User: What surface does this antibody Fv cover on its target, the tail assembly chaperone from Gemmobacter caeni?

Target: MRKISDLPFVKTNGKELHIWAPEVTGDYQKDCATGNAYAADLVKFMEETGNPTVFAHIVKAMPAKTGAVEIGFLTAIAMKAVGLRYPAA

Starting antibody: VH: EVQLVESGGGLVKPGGSLKLSCTASGFTFSSYSMSWVRQTPEKRLEWVAFIQYKGKYKYYPDTVKGRFTISRDNAENTLYLQMSSLKSEDTAIYYCARLYQPYFDYWGLGTTLTVSS VL: DIQMTQSPSSLSASLGGRVTITCKASQDVRDDVAWYQHKPGKGPRLLIHYASTLAPGIPSRFSGSGSGRDYSFSISNLEPEDVATYYCLQTFDPRSFGAGTKLELK

Co-folded model of the target and the binder:
Amino acid sequence: MRKISDLPFVKTNGKELHIWAPEVTGDYQKDCATGNAYAADLVKFMEETGNPTVFAHIVKAMPAKTGAVEIGFLTAIAMKAVGLRYPAA
Amino acid sequence: EVQLVESGGGLVKPGGSLKLSCTASGFTFSSYSMSWVRQTPEKRLEWVAFIQYKGKYKYYPDTVKGRFTISRDNAENTLYLQMSSLKSEDTAIYYCARLYQPYFDYWGLGTTLTVSS
Amino acid sequence: DIQMTQSPSSLSASLGGRVTITCKASQDVRDDVAWYQHKPGKGPRLLIHYASTLAPGIPSRFSGSGSGRDYSFSISNLEPEDVATYYCLQTFDPRSFGAGTKLELK
Repeated sequence: MRKISDLPFVKTNGKELHIWAPEVTGDYQKDCATGNAYAADLVKFMEETGNPTVFAHIVKAMPAKTGAVEIGFLTAIAMKAVGLRYPAA
Repeated sequence: EVQLVESGGGLVKPGGSLKLSCTASGFTFSSYSMSWVRQTPEKRLEWVAFIQYKGKYKYYPDTVKGRFTISRDNAENTLYLQMSSLKSEDTAIYYCARLYQPYFDYWGLGTTLTVSS
Repeated sequence: DIQMTQSPSSLSASLGGRVTITCKASQDVRDDVAWYQHKPGKGPRLLIHYASTLAPGIPSRFSGSGSGRDYSFSISNLEPEDVATYYCLQTFDPRSFGAGTKLELK
């Protein structure tokens, strides 16, 4: 079974686990796409582990002012929840 | 009322096989992921199998991987644990447990497996 | 794997008294801790989830607290039916139980 540290946006610094440490480039389209890919990985992780609470912990760890990675991530999860699939807006 | 009733426990020699069953009632079984959890003679609780609510994902700890198979029949509201290559360390009370994500909210009464010569 | 170190392994207390059981996680488990009561011949019973939230139908004399790595479970106004073994469970990543605490009455 995969662990939280196996997720691409999770980083470990010594004893500390940073549950939301995304790669950010500043390019809106690239960062949205990164967020979409992270969301797909998280959805698979939650299905595999039966532990959806990890999503709440990730959202809690996001910065108050969300960037393109966070928007891409949250939007992709929301679209999955309502059954929408868009390759582009 | 949520009910989980395990059956199929017994005495088995090392290397033997046994299949446990758990019949569920009082809830929509197909909406819940399920697990088997065992209590050893030392009174430790150990998770031994997980199955996703539709059966798509199954997971086992290394101690039982390759020897135990969890399955479910959502039409019959029944959870199964097929155990093979049994060892004395597998002696335990086996509980059927419902996941109310991420914790186990309802458990059965348990069924006892004894593995001895 | 996340280890839950539960203390004490056993304890004895008087009727009407109060006891406290602790679990220390090997890493921060983000309050994803549940507490169970287990009596012989019965299945475990969920008492507390998310560190401090009482499960439905559980009396308020049971309580939970803690954060990070350090969690506590308490029973006040001890009654005869509280004789049981108590377990903590972390569900953050993925799931692991404490070793249990056997509670007896004097």

Model: It covers the N-terminal residues M1, K3 and I4, the loop residues L17 and I19, and a helix-loop-helix stretch running from E47 through G50 and N51 to H57. Target residues carry no prefix, while H: and L: mark the heavy and light chains, each numbered sequentially. All structures and binding outcomes here are computed, and none has been tested experimentally.

User: Each round mutates the best design so far, the parent. What do H:P102S, L:R30Y and L:T53I do?

Model: Together they are predicted to diminish binding. In the parent, H:P102 in CDR-H3 rests on N51, while L:R30 in CDR-L1 lies against H57 and hydrogen-bonds to the L17 backbone. L:T53 has no steady contact. The variant cannot be placed reliably, so blaming any one mutation would be guesswork.

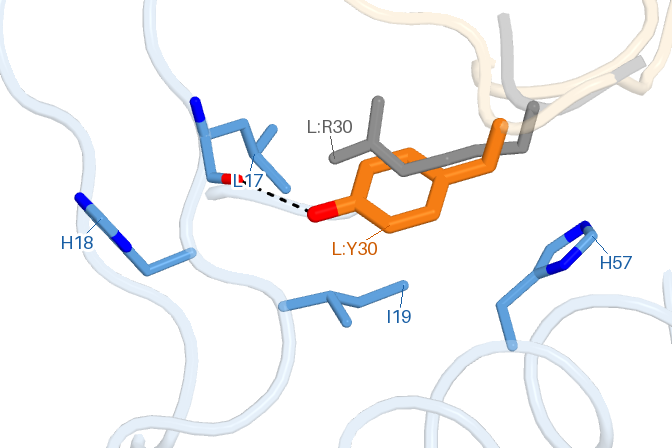
L:R30Y near L17, I19 and H57, with the old side chain gray, the new one orange and target residues blue. Throughout, dashed lines are the polar contacts of just the one model drawn; the text goes by what most predictions agree on, which may be fewer bonds.

User: What about H:Y57F, H:Y103R and L:R95L?

Model: Predicted binding is about the same, so the parent stays. Phenylalanine at H:57 in CDR-H2 keeps tyrosine's packing on E48 but leaves E47. Leucine at L:95 in CDR-L3 cannot make arginine's hydrogen bonds to the T49 and G50 backbone, and H:103 stays clear of the target. Backbone bonds to N51 also go, perhaps offset by new packing on M1 and L17.

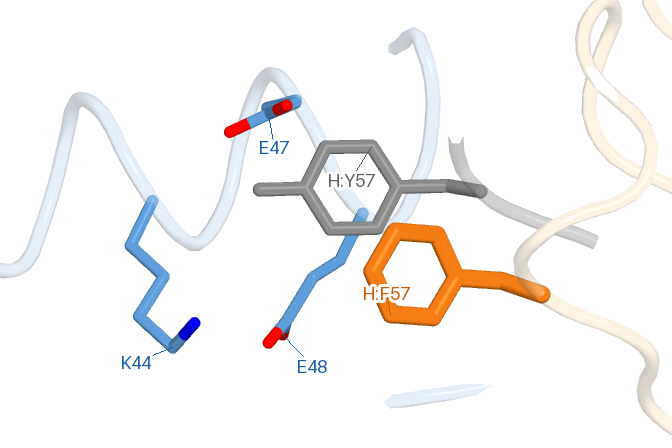
H:Y57F beside K44, E47 and E48.

User: And H:F50D, H:Y57L and L:F92G?

Model: This set is predicted to diminish binding. It removes the rings that cover G50 (H:F50), E47 and E48 (H:Y57), and I4, I19 and H57 (L:F92). No dependable pose emerges, though losing so much packing surface is a plausible cause.

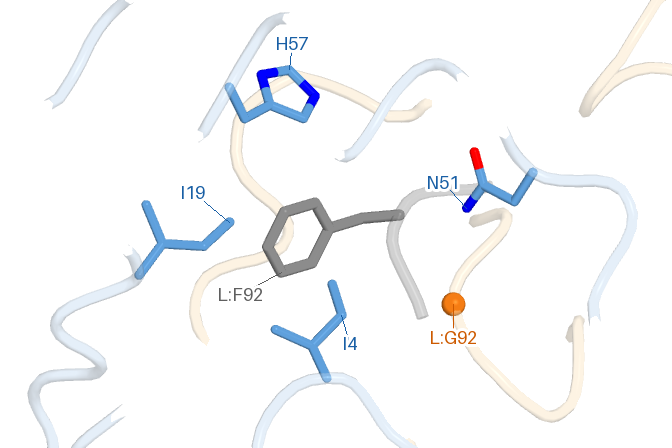
L:F92G laid onto the parent's pose, with I4, I19, N51 and H57.

User: What does H:Y57E do alone?

Model: It is predicted to diminish binding. The tyrosine lies against E47 and E48, so glutamate would trade a broad ring for a negative charge beside acidic side chains. Repulsion and lost packing are likely, but the modelled pose is too uncertain to confirm either.

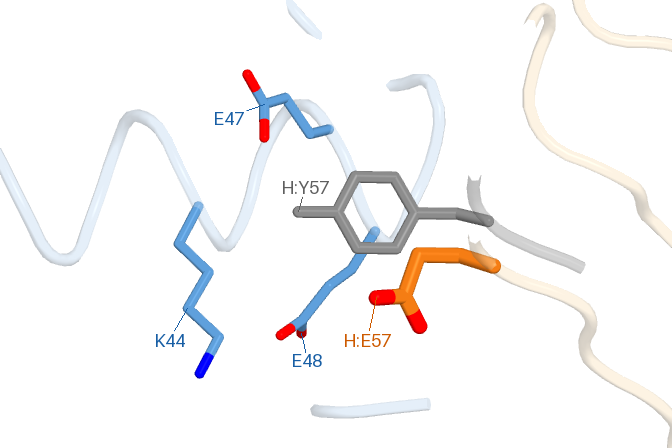
H:Y57E next to K44, E47 and E48.

User: How do H:Y57H, H:Y59I and L:F92Y fare?

Model: They are predicted to diminish binding, with no trustworthy pose. Histidine offers E47 and E48 a smaller ring, isoleucine replaces a tyrosine resting on M1 and E48, and L:Y92 could bring a hydroxyl near the nonpolar I4 and I19. Their effects cannot be separated.

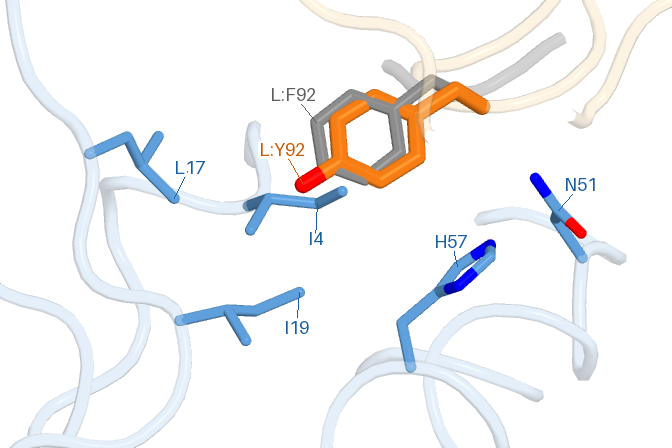
L:F92Y among I4, L17, I19, N51 and H57.

User: What happens with H:F50Y, H:L99M and H:P102Q?

Model: The combination is predicted to boost binding and becomes the parent. H:Y50 in CDR-H2 still covers G50, but adds packing on T49 and a hydrogen bond to the E47 backbone, which phenylalanine's side chain cannot make. H:Q102 extends proline's contact with N51 to P52 and T53, and hydrogen-bonds to T53, as L:D32 now does too. H:M99, like leucine, only grazes G50. The new polar contacts probably outweigh some lost packing on M1, though no mutation can take sole credit.

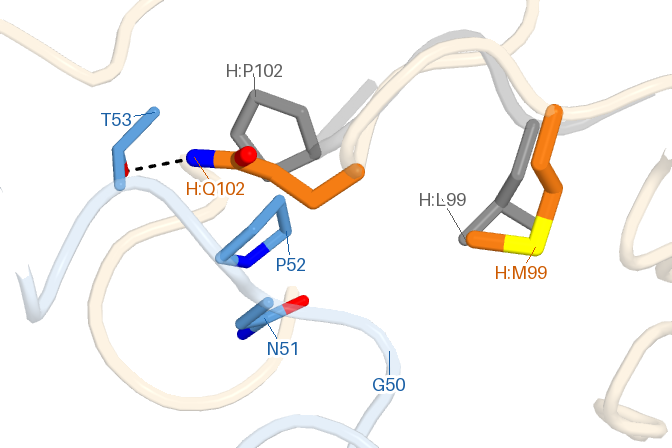
H:P102Q and H:L99M with G50, N51, P52 and T53.

User: What about H:Y59G?

Model: It is predicted to boost binding greatly, and is carried forward. This CDR-H2 tyrosine packs on M1 and T49 in the parent, whereas glycine merely brushes M1. Yet H:W47 and L:P94 regain their hold on M1, and H:Q102 adds a bond to the T53 backbone. The bulky ring may have been keeping its neighbours from settling against the target.

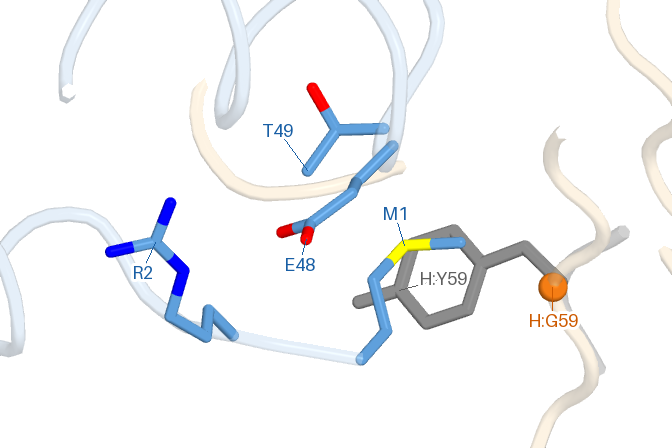
H:Y59G near M1, R2, E48 and T49.

User: And H:Y50N, L:T91W and L:D93N?

Model: These are predicted to diminish binding sharply. H:N50 gives up the tyrosine's E47 backbone bond and its packing from E48 to G50. In CDR-L3, L:W91 presses on T53 and the backbone bond to N51 disappears, while L:N93 keeps I4 but loses the positively charged K3. The pose shifts, perhaps because one side shrinks as the other grows.

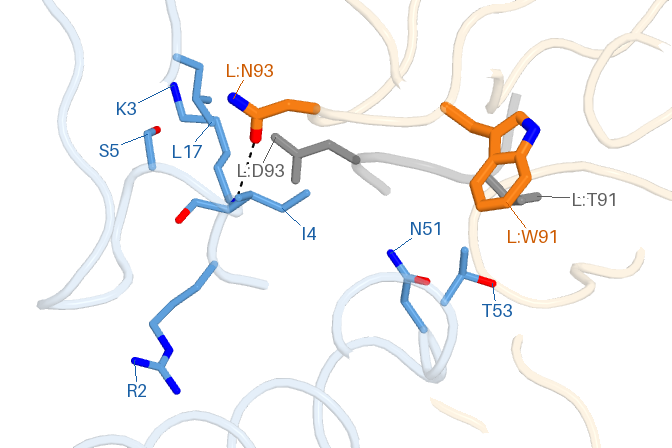
L:D93N and L:T91W with K3, I4, N51 and T53.

User: What comes of H:K54R, H:Y100E and L:Q27R?

Model: Predicted binding is essentially unchanged, and none is kept. Neither heavy-chain position touches the target steadily, before or after. L:R27 in CDR-L1 newly skims T12, G14, K15 and L17, and H:Y57 gains a hydrogen bond to E47, apparently to little effect.

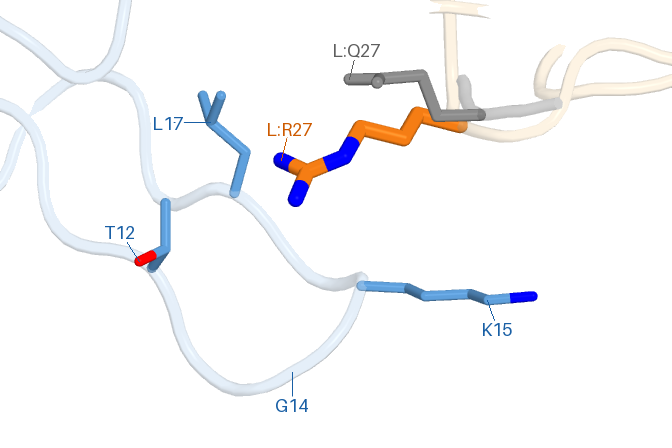
L:Q27R near T12, G14, K15 and L17.

User: How about H:S33N, H:Y53R and H:Y100E?

Model: This trio is predicted to boost binding, giving a new parent. H:N33 in CDR-H1 just reaches G50, and the other two make no steady contact, so the effect may be indirect. H:Y50 gains packing on M1 and a bond to the G50 backbone, and L:F92 replaces L:T91 in bonding to N51. H:Q102 loses P52 and its T53 backbone bond. These exchanges do not clearly explain the gain.

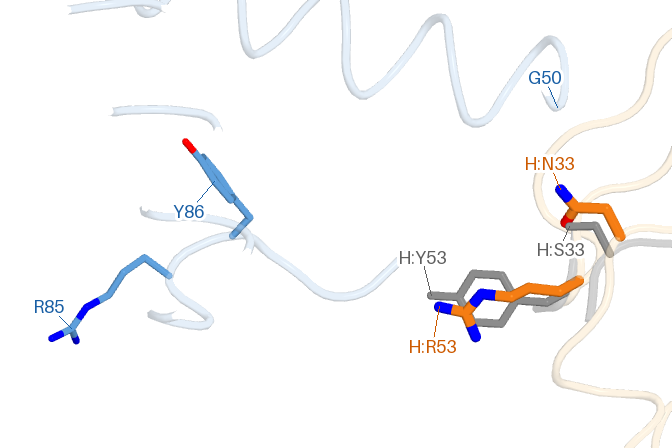
H:Y53R and H:S33N with G50, R85 and Y86.

User: What does H:K56R do?

Model: It is predicted to leave binding much as it is, so the parent stands. The swap keeps the charge at a CDR-H2 position with no steady target contact. Elsewhere, H:Q52 gains packing on E47 and L:D32 loses its bond to T53.

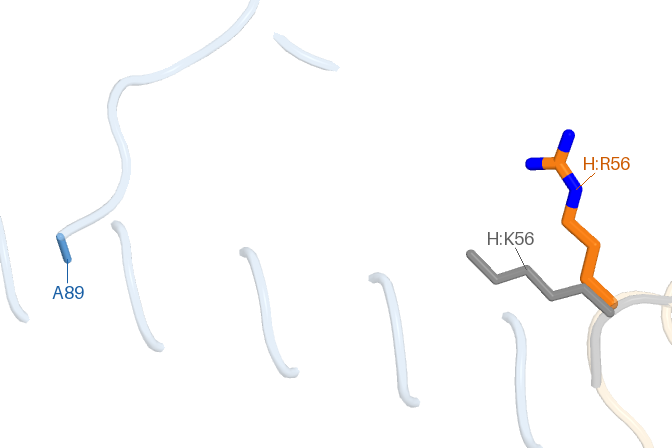
H:K56R near A89.

User: And H:Q102R, L:D32E and L:R95A?

Model: They are predicted to diminish binding substantially. H:R102 stays on N51 but abandons T53, bonding to the T49 backbone, which L:A95 no longer holds. L:E32 preserves aspartate's bonds to T53 and H57, making it the least obvious culprit. CDR-H2 also loosens, with H:Q52 losing its bond to E47 and H:Y57 its packing on K44.

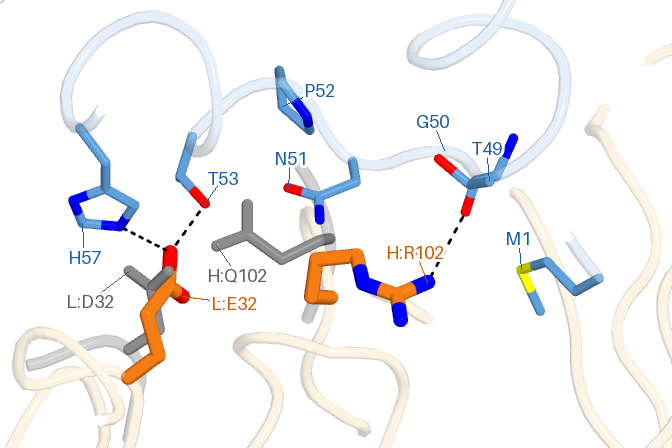
H:Q102R and L:D32E with T49, N51, T53 and H57.

User: What about H:Y57E, L:R30M and L:D93R?

Model: The set is predicted to diminish binding severely, and yields no reliable pose. H:Y57E is already unfavourable alone in the starting design. Methionine cannot reproduce arginine's side-chain bond to the L17 backbone, and L:R93 would put a positive charge beside K3, so like charges may meet at two sites.

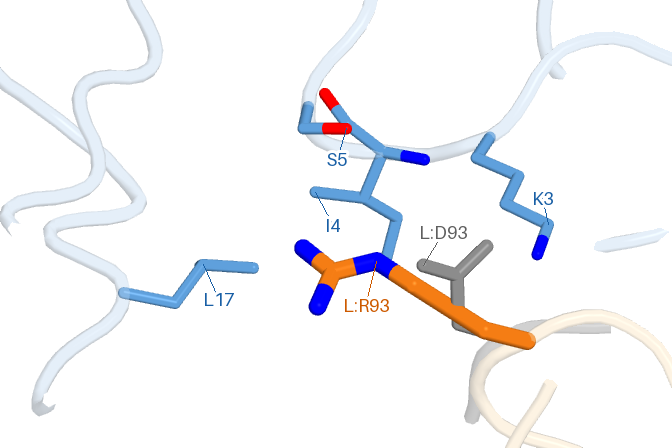
L:D93R laid onto the parent's pose, with K3, I4, S5 and L17.

User: How do L:R30G, L:D32P and L:R95Y fare?

Model: Together they are predicted to diminish binding by a wide margin. Hydrogen bonds from L:30 to L17, from L:32 to T53 and H57, and from L:95 to T49 all vanish, leaving only glancing contacts. H:Y50 also loses its E47 bond and its packing on E48 and G50, suggesting that the disruption spreads across both chains.

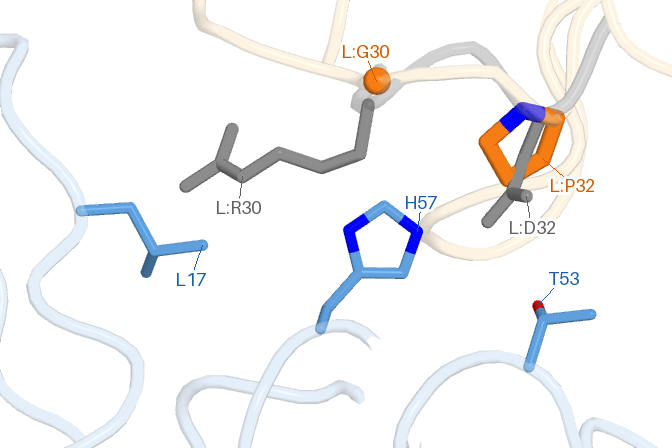
L:D32P and L:R30G with L17, T53 and H57.

User: What happens with H:Y57W, L:D93Y and L:R95K?

Model: They are predicted to diminish binding heavily. Tryptophan retains tyrosine's packing on K44, E47 and E48, so the light chain is the likelier source. L:Y93 leaves K3 and I4, the shorter L:K95 no longer bonds to T49, and the salt bridge between L:D1 and K3 breaks.

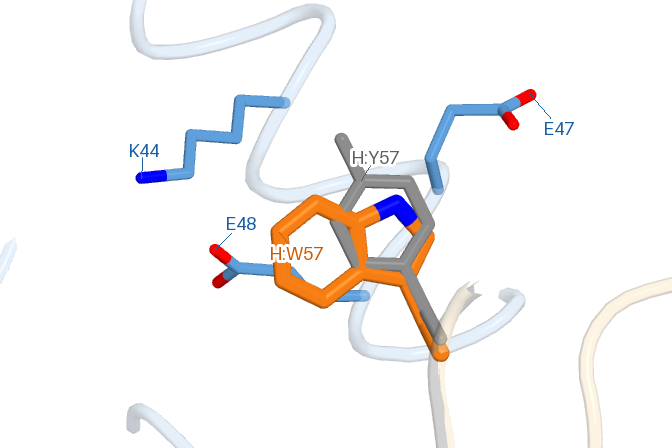
H:Y57W against K44, E47 and E48.

User: Which design comes out best, and what does this target want?

Model: The best is the parent from round ten, predicted to bind far better than the start. It carries H:S33N, H:F50Y, H:Y53R, H:Y59G, H:L99M, H:Y100E and H:P102Q, with the light chain unchanged.

Final antibody: VH: EVQLVESGGGLVKPGGSLKLSCTASGFTFSSYNMSWVRQTPEKRLEWVAYIQRKGKYKGYPDTVKGRFTISRDNAENTLYLQMSSLKSEDTAIYYCARMEQQYFDYWGLGTTLTVSS VL: DIQMTQSPSSLSASLGGRVTITCKASQDVRDDVAWYQHKPGKGPRLLIHYASTLAPGIPSRFSGSGSGRDYSFSISNLEPEDVATYYCLQTFDPRSFGAGTKLELK

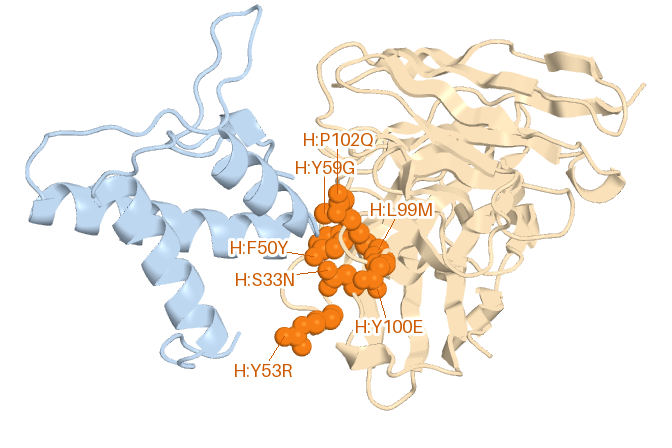
The final complex, with the target pale blue, the binder pale orange and side chains differing from the start as orange spheres.

The predictions favor aromatic packing and backbone hydrogen bonds along the stretch from K44 to T53. That means tyrosine at H:50, an aromatic ring, preferably tyrosine, at H:57, and glutamine at H:102 reaching T53. Glycine at H:59, the only gain traced to a single mutation, appears to leave room for H:W47 and L:P94 to meet M1.

On the light chain, they favor keeping L:F92 against I4, I19 and H57, acidic L:D1 and L:D93 beside K3, and the hydrogen-bonding L:R30 and L:D32 around L17, T53 and H57. L:R95 holds the T49 backbone, though one early variant loses it at no net predicted cost.

They disfavor a negative charge at H:57 and, less certainly because these mutations come in groups, a large or positive residue at L:93, shrinking the rings at H:50 and L:92, and stripping the polar side chains from CDR-L1.